Side-chain changes in a minibinder for a DUF1007 protein

The target is a DUF1007 domain-containing protein from Rhodobacterales.

Target sequence: MKRVLFALCLLLPTTATAHPHVFIAASAGFYVDASARLTGLRIVWLYDAFSTLVLYDQLDLDRDGDGVLDAGDLSRIAEGETDWPPEYPGDTYLWQGGTPVALGRPQHGRARMVGDRVEVSFDLPLASPLVVTGTETSLKLFDPAYYYAYTLQTVLLPSPIPPGCQTGLRPFRPDEADERLQKQLAALSIEEIPDDPNIGARFADALRLTCD

Starting binder sequence: MTKEEKIRALLHIVSDGGPVDEELVEELAALGIDDLAKYLGGLRDEYSDIFDKNHDRFEAILTAN

Here is the predicted structure of the unmutated complex.
């Protein structure tokens, strides 16, 4: 054990982060007012079961060790997962016609258990209300480093939207170049790190908002 | 699946289909969730390629009834 493990540790480089380690089943929706202005987003993150276990350790939760989180534990999860630095976009990106749209700070963070998986939800206000008639608005959830992988599963309707507005989920659909890249990323040795600092954006689902 | 069965299945994958130490399975099954999470997190760090390649299998085991 010690001899073999010690030799392996000396020979192994640091692990590459080009392929995901955390998988999020995500849901998202738009807050659109009666004047067709986008004011905010509702975001829901449903963590995979293994990443949920890691949160128990990282936040020193479940002090009696029975796997049951009380309301205080859930509040600590919600606060910890939404208390990010100002420069961090929360893996949430919004464009109108290709122009980035600025978001504010997360609000109304909540957490609950869904089976063995933790769910965190929050609202992201826009920095300013955005008129959304005439030009498509697109939302993507992705980690640029591709350590977190998001799959948009559900379109939320956090409040009614105007009748002239509609949403559409556009799942990522790989072409042959994307499939080759995904195979290359999956085949990378620990020593091989792709140079693209925004690789996660290539594999992101999109949620569109269009208004007449 | 019981907790013990889940742990055995996870260790079986990490060992690349090899034999699993039943005494280790019993020890892990007796841990509270935070100590088990620490062990499994360390195991993922050590065997990250196996965990990444087998994510769907680990998820299915962890969420099994």
């Amino acid at each position: 054990m010690k001899r073999v493990l010690f030799a392996l540790c000396l020979l192994l480089p640091t692990t590459a982060t080009a392929h995901p380690h955390v998988f999020i089943a995500a849901s998202a929706g738009f807050y659109v007012d009666a004047s067709a202005r986008l004011t905010g987003l509702r975001i829901v993150w449903l963590y995979d079961a293994f990443s949920t276990l890691v949160l128990y350790d990282q936040l020193d939760l479940d002090r009696d060790g029975d796997g049951v989180l009380d309301a205080g534990d859930l509040s600590r999860i919600a606060e910890g997962e939404t208390d990010w630095p100002p420069e961090y976009p929360g893996d949430t990106y919004l464009w109108q016609g290709g122009t980035p749209v600025a978001l504010g700070r997360p609000q109304h963070g909540r957490a609950r258990m869904v089976g063995d998986r933790v769910e965190v939800s929050f609202d992201l206000p826009l920095a300013s209300p955005l008129v959304v008639t005439g030009t498509e608005t697109s939302l993507k959830l992705f980690d640029p480093a591709y350590y977190y992988a998001y799959t948009l599963q559900t379109v939320l309707l956090p409040s009614p939207i105007p009748p002239g507005c509609q949403t559409g989920l556009r799942p990522f659909r790989p072409d042959e170049a994307d499939e080759r890249l995904q195979k290359q990323l999956a085949a990378l040795s620990i020593e091989e790190i792709p140079d693209d600092p925004n690789i996660g954006a290539r594999f992101a689902d999109a949620l569109r908002l269009t208004c007449d | 699946m019981t907790k013990e069965e889940k742990i055995r299945a996870l260790l079986h994958i990490v060992s690349d289909g090899g034999p699993v130490d039943e005494e280790l399975v019993e020890e892990l099954a007796a841990l509270g969730i935070d100590d088990l999470a620490k062990y499994l997190g360390g195991l993922r760090d050590e065997y990250s390629d196996i965990f990444d390649k087998n994510h769907d299998r680990f998820e299915a085991i962890l969420t099994a009834n």

All structures here are computed, so every effect on binding is a prediction, not a measurement.

Q: The first step puts Glu46Phe in the binder's third helix. How does it compare with the start?

A: It ranks lower, so the start remains the working design. Neither version is placed reliably on the target, leaving no contacts to explain why.

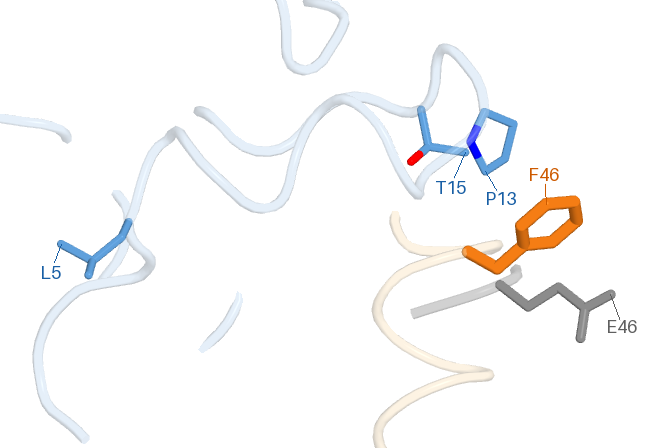
Glu46Phe with target Leu5, Pro13 and Thr15, showing the old side chain in gray, the new in orange and target residues in blue. Here and below, any dashes link polar atoms that lie close in one sampled model; some don't hold up in repeat predictions, and the text doesn't count them.

Q: What does Ile33Thr, in the same helix, do?

A: This variant ranks worse and is dropped. A hydrophobic side chain becomes smaller and polar, but without a dependable model of either complex the cause is unclear.

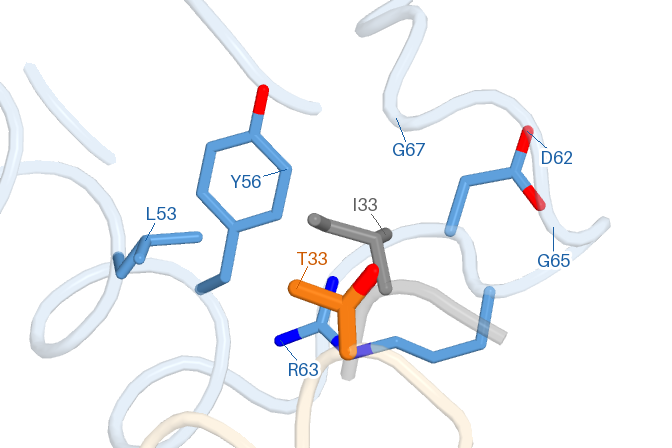
Ile33Thr with target Leu53, Tyr56 and Asp62.

Q: How does Phe58Ile, in the binder's fourth helix, fare?

A: It ranks far higher and becomes the working design. The binder now takes a well-defined position, with Ile58 against target Phe50. A compact hydrophobic side chain probably fits beside that ring where a second ring is too bulky.

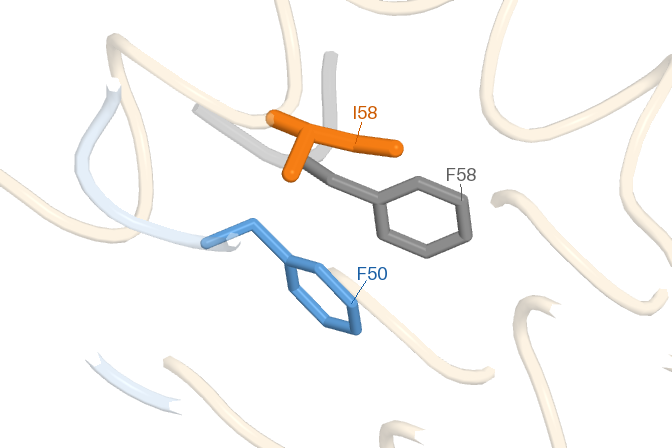
Phe58Ile with target Phe50.

Q: What follows from Leu40Ile/Ser48Leu/Glu59Gln/Thr63Asn, spread over both helices?

A: The design ranks far worse, and the changes are discarded. Beforehand, binder Leu40 rests on target Phe50, while Ser48 and Thr63 only graze the target. Binder Glu59 hydrogen-bonds to the backbone of target Ala49 and forms a salt bridge with target Arg117. Afterward, no reliable placement remains. Losing the Glu59 charge may matter, but this step cannot separate the changes.

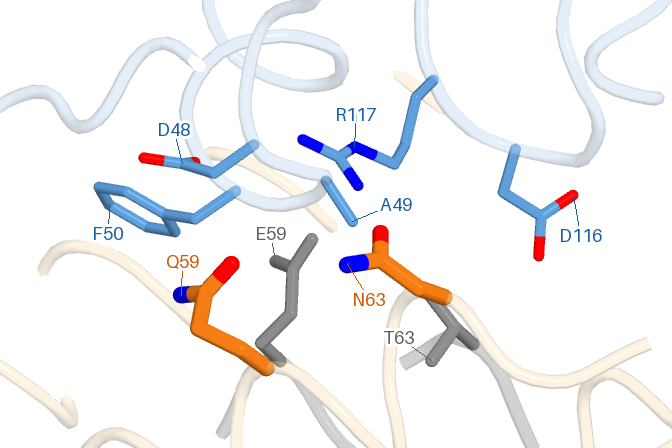
Glu59Gln/Thr63Asn with target Asp48, Ala49, Asp116 and Arg117.

Q: Where does Asp52Leu, in the fourth helix, rank?

A: It ranks higher and is carried forward. Asp52 hydrogen-bonds to target His19 and His21, whereas Leu52 lies against target Ala18, Pro20, Phe23 and Ala186. Binder Ser48 also gains a hydrogen bond to the backbone of target Ala18. Covering this largely nonpolar patch seems to be worth more than the aspartate's hydrogen bonds.

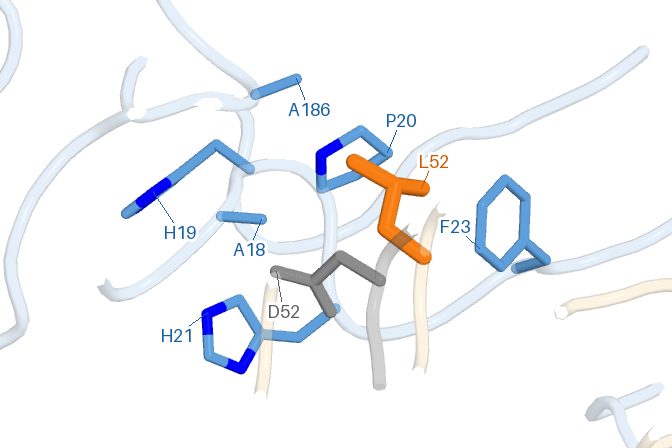
Asp52Leu with target His19, Pro20, His21, Phe23 and Ala186.

Q: What is the effect of Gly32Lys/Asp34Pro/Arg44Gln/Leu62Ile?

A: The combination ranks better and becomes the working design. Binder residue 32, in a loop, has no lasting target contact in either form. Early in the third helix, Pro34 removes a negative charge near target Asp60, which may relieve repulsion. Gln44 keeps the arginine's hydrogen bond to the backbone of target His21 and its contact with Phe50, and adds packing against His21. Ile62, like the leucine, touches target Ala49 and Phe50.

Elsewhere, binder Ser48 moves its hydrogen bond to target His19, which Leu52 now touches too, and binder Ile33 leaves target Leu53 and Asp62. No single change can take the credit.

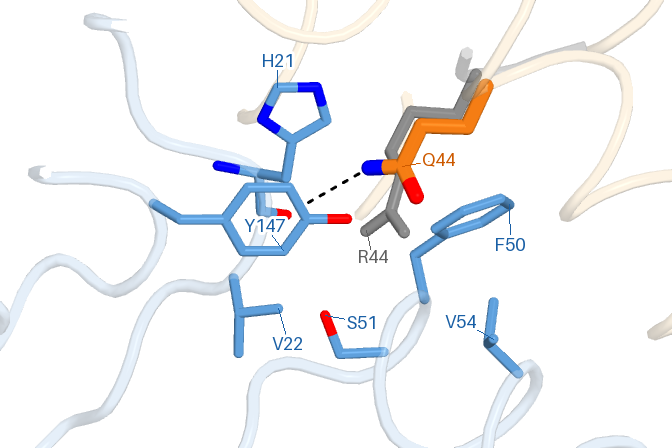
Arg44Gln with target His21 and Phe50.

Q: How does Pro34Tyr/Gln44Leu/Asp45Val/Leu52Tyr compare?

A: It ranks far lower and is set aside. Leu44 still touches target His21 and Phe50, but its side chain cannot make the glutamine's hydrogen bond, a plausible cost. Tyr34 meets target Asp57 and Asp60, Val45 only brushes target Ile190 as the aspartate does, and Tyr52 trades target Ala186 for Pro20. The blame may be shared.

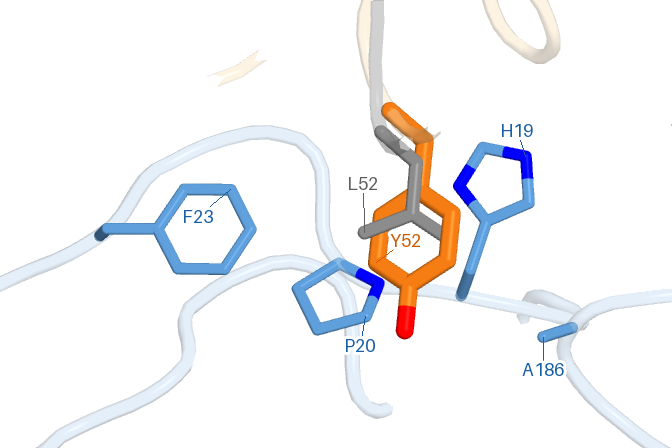
Leu52Tyr with target His19, Pro20, Phe23 and Ala186.

Q: What about Leu52Phe alone?

A: It ranks about the same, so Leu52 stays. The ring keeps contact with target His19 and Phe23 and exchanges Ala186 for Pro20, while binder Asp49 replaces Ser48 as the hydrogen-bond partner of His19. The patch apparently has room for a larger hydrophobic group without rewarding it.

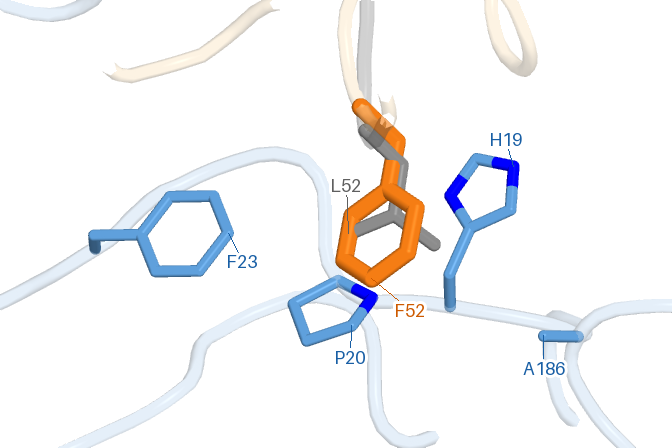
Leu52Phe with target His19, Pro20, Phe23 and Ala186.

Q: How does the design respond to Pro34Ser/Ala37Gly/Ile62Leu/Thr63Val?

A: Its rank is essentially unchanged, and the changes are not kept. Ser34 gains packing against target Tyr56, and Leu62 reaches target Leu53 as well as Ala49 and Phe50. Meanwhile, Gly37 loosens the contact with Leu53, and Val63 the one with target Asp116. Small gains and losses may cancel.

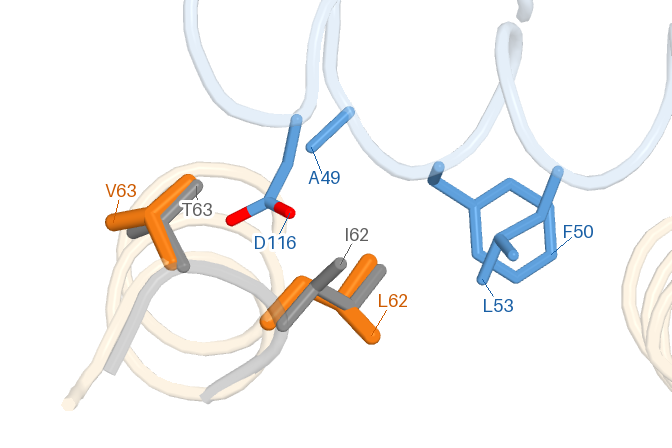
Ile62Leu/Thr63Val with target Ala49, Phe50, Leu53 and Asp116.

Q: What happens with Leu52Lys?

A: The variant ranks far worse, and Leu52 is retained. Leucine sits against target His19, Phe23 and Ala186, but with lysine the binder has no convincing position. Burying a charged amine on that mostly nonpolar surface is probably costly.

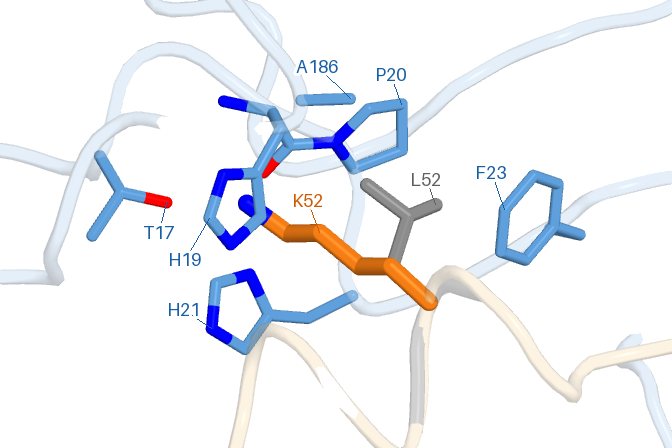
Leu52Lys overlaid on the working design's pose, with target His19, Phe23 and Ala186.

Q: Where does Ile33Val/Asp49Leu/Leu52Lys/Glu59Asp land?

A: It ranks far lower and is not adopted. The binder shifts, setting Lys52 against target Pro20, Phe23 and Ala186 and losing the bond from its Ser48 to target His19. The shorter Asp59 forms a salt bridge with target Arg117 and still bonds to the backbone of Ala49, but no longer to that of Phe50. Val33 stays on target Tyr56, and Leu49 makes only glancing contacts. Since Leu52Lys is damaging alone, it could be enough to explain the drop.

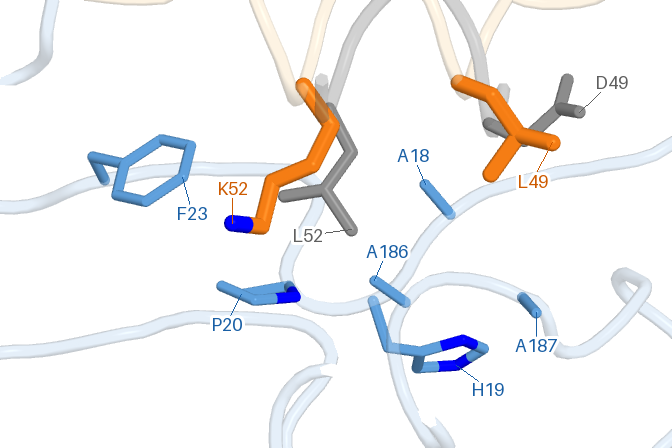
Asp49Leu/Leu52Lys with target Ala18, Pro20, Phe23 and Ala186.

Q: What does Glu59His do by itself?

A: It ranks far worse, so Glu59 stays. Although close to the like charge of target Asp48, the glutamate hydrogen-bonds to the backbone of target Ala49 and Phe50. With histidine, the modeled complex becomes uncertain. A carboxylate can accept bonds from neighboring backbone NH groups, an arrangement the ring probably cannot reproduce.

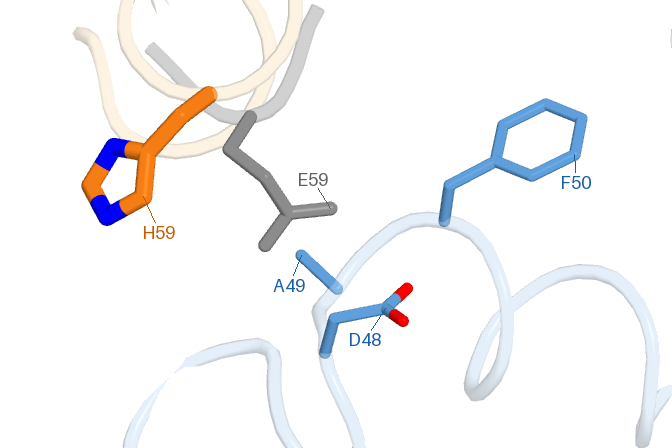
Glu59His overlaid on the working design's pose, with target Asp48, Ala49 and Phe50.

Q: How does Ile58Thr fare?

A: This change ranks far lower and is rejected. Ile58 leans on target Phe50, while the threonine version finds no dependable placement. Threonine branches like isoleucine but is smaller and polar. Together with the earlier phenylalanine result, this suggests that both size and hydrophobicity matter here.

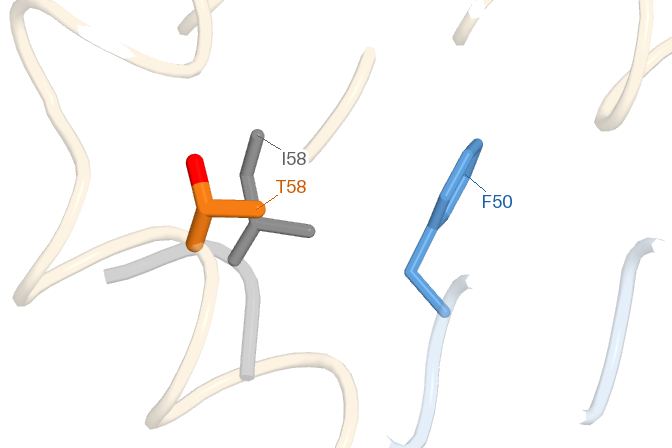
Ile58Thr overlaid on the working design's pose, with target Phe50.

Q: What comes of Lys38Met/Leu40Phe/Gln44Phe/Leu52Phe?

A: The set ranks far worse, and the working design stands. Before the changes, binder Lys38 touches target Asp57, Leu40 and Gln44 touch target Phe50, and Gln44 bonds to target His21. The new contacts cannot be read reliably. Leu52Phe is tolerated alone, so suspicion falls on the other changes or the combination, perhaps through crowding around Phe50 or loss of the hydrogen bond.

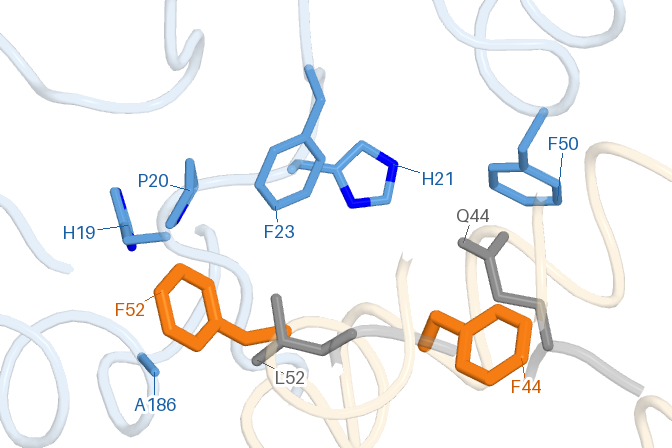
Gln44Phe/Leu52Phe with target His19, His21, Phe23 and Phe50.

Q: How does Leu52Tyr rank on its own?

A: It ranks roughly level with the working design, which keeps Leu52. Like phenylalanine, tyrosine lies against target His19, Pro20 and Phe23, and binder Asp49 takes over the His19 hydrogen bond from Ser48. Tyrosine alone therefore does not explain the fall with Pro34Tyr/Gln44Leu/Asp45Val/Leu52Tyr.

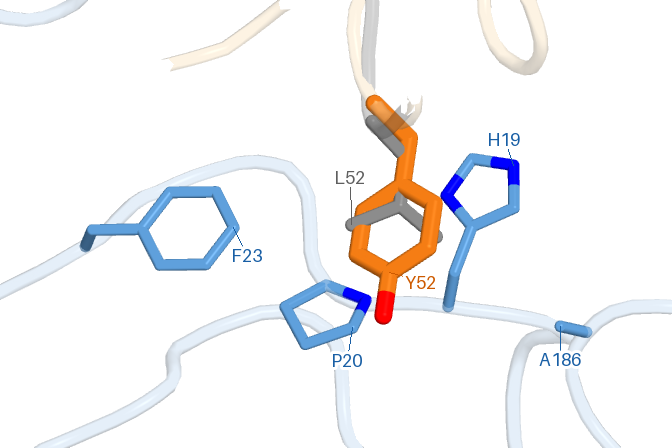
Leu52Tyr with target His19, Pro20, Phe23 and Ala186.

Q: What is the result of Phe51Tyr/Leu52Ala/Glu59Met/Ile62Leu, all in the fourth helix?

A: It ranks far lower, and none of it is kept. Binder Phe51 and Ile62 both contact target Phe50 beforehand, but the variant's position is unresolved. Methionine cannot reproduce the hydrogen bonds of Glu59, and alanine offers less surface than Leu52 for covering target Phe23. Either could contribute.

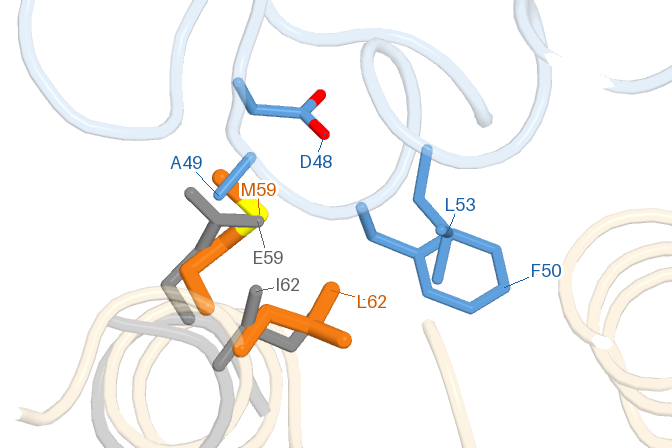
Glu59Met/Ile62Leu overlaid on the working design's pose, with target Asp48, Ala49, Phe50 and Leu53.

Q: How does Lys38Ala/Leu52Phe/Ile58Thr/Ile62Tyr compare?

A: The variant ranks far worse and is dropped. In the working design, Lys38 meets target Asp57, and Ile58 and Ile62 meet target Phe50. No trustworthy arrangement replaces these contacts. Ile58Thr, already harmful alone, is a likely cause, and the bulky Tyr62 may add crowding.

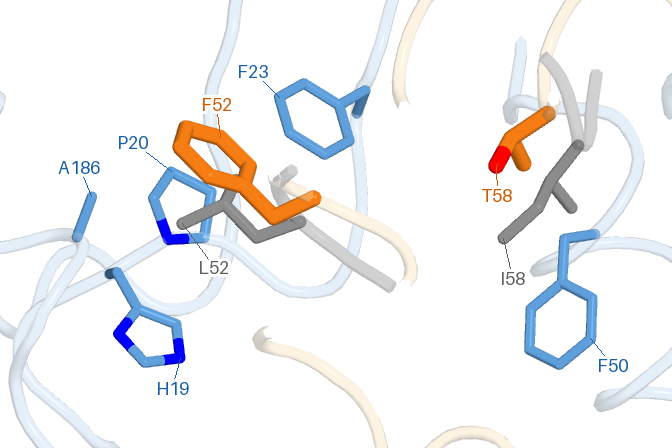
Leu52Phe/Ile58Thr overlaid on the working design's pose, with target His19, Phe23 and Phe50.

The best design overall carries Gly32Lys/Asp34Pro/Arg44Gln/Asp52Leu/Phe58Ile/Leu62Ile. It ranks far higher than the start, and its interface is predicted with confidence.

Final binder sequence: MTKEEKIRALLHIVSDGGPVDEELVEELAALKIPDLAKYLGGLQDEYSDIFLKNHDRIEAIITAN

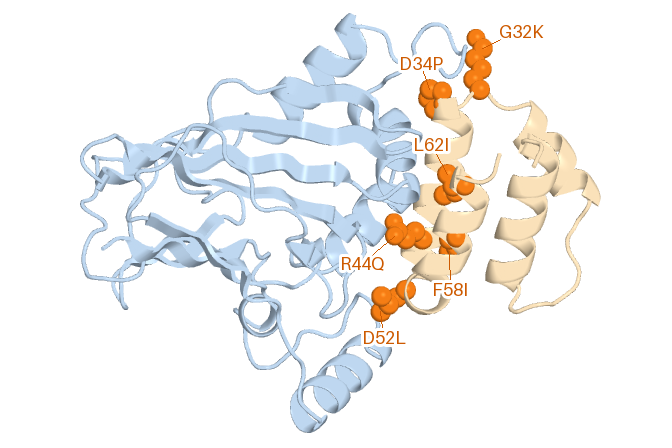
The final complex, with the target in pale blue, the binder in pale orange and side chains that differ from the start as orange spheres.

The predictions favor a binder whose third and fourth helices surround target Phe50 with hydrophobic side chains, here Leu40, Phe51, Ile58 and Ile62. The evidence is clearest at binder position 58, where isoleucine ranks far above both phenylalanine and threonine. At position 52, facing target His19, Phe23 and Ala186, leucine, phenylalanine and tyrosine serve about equally, while aspartate ranks lower and lysine far lower.

Beside these patches, the predictions favor keeping binder Glu59 to hydrogen-bond with the backbone of target Ala49 and Phe50. The polar Gln44 and Ser48 add bonds to target His21 and His19, though neither position is tested alone. The things to avoid are charge at 52, a bulky ring or small polar group at 58, replacement of Glu59 and, less certainly, extra aromatic bulk around target Phe50.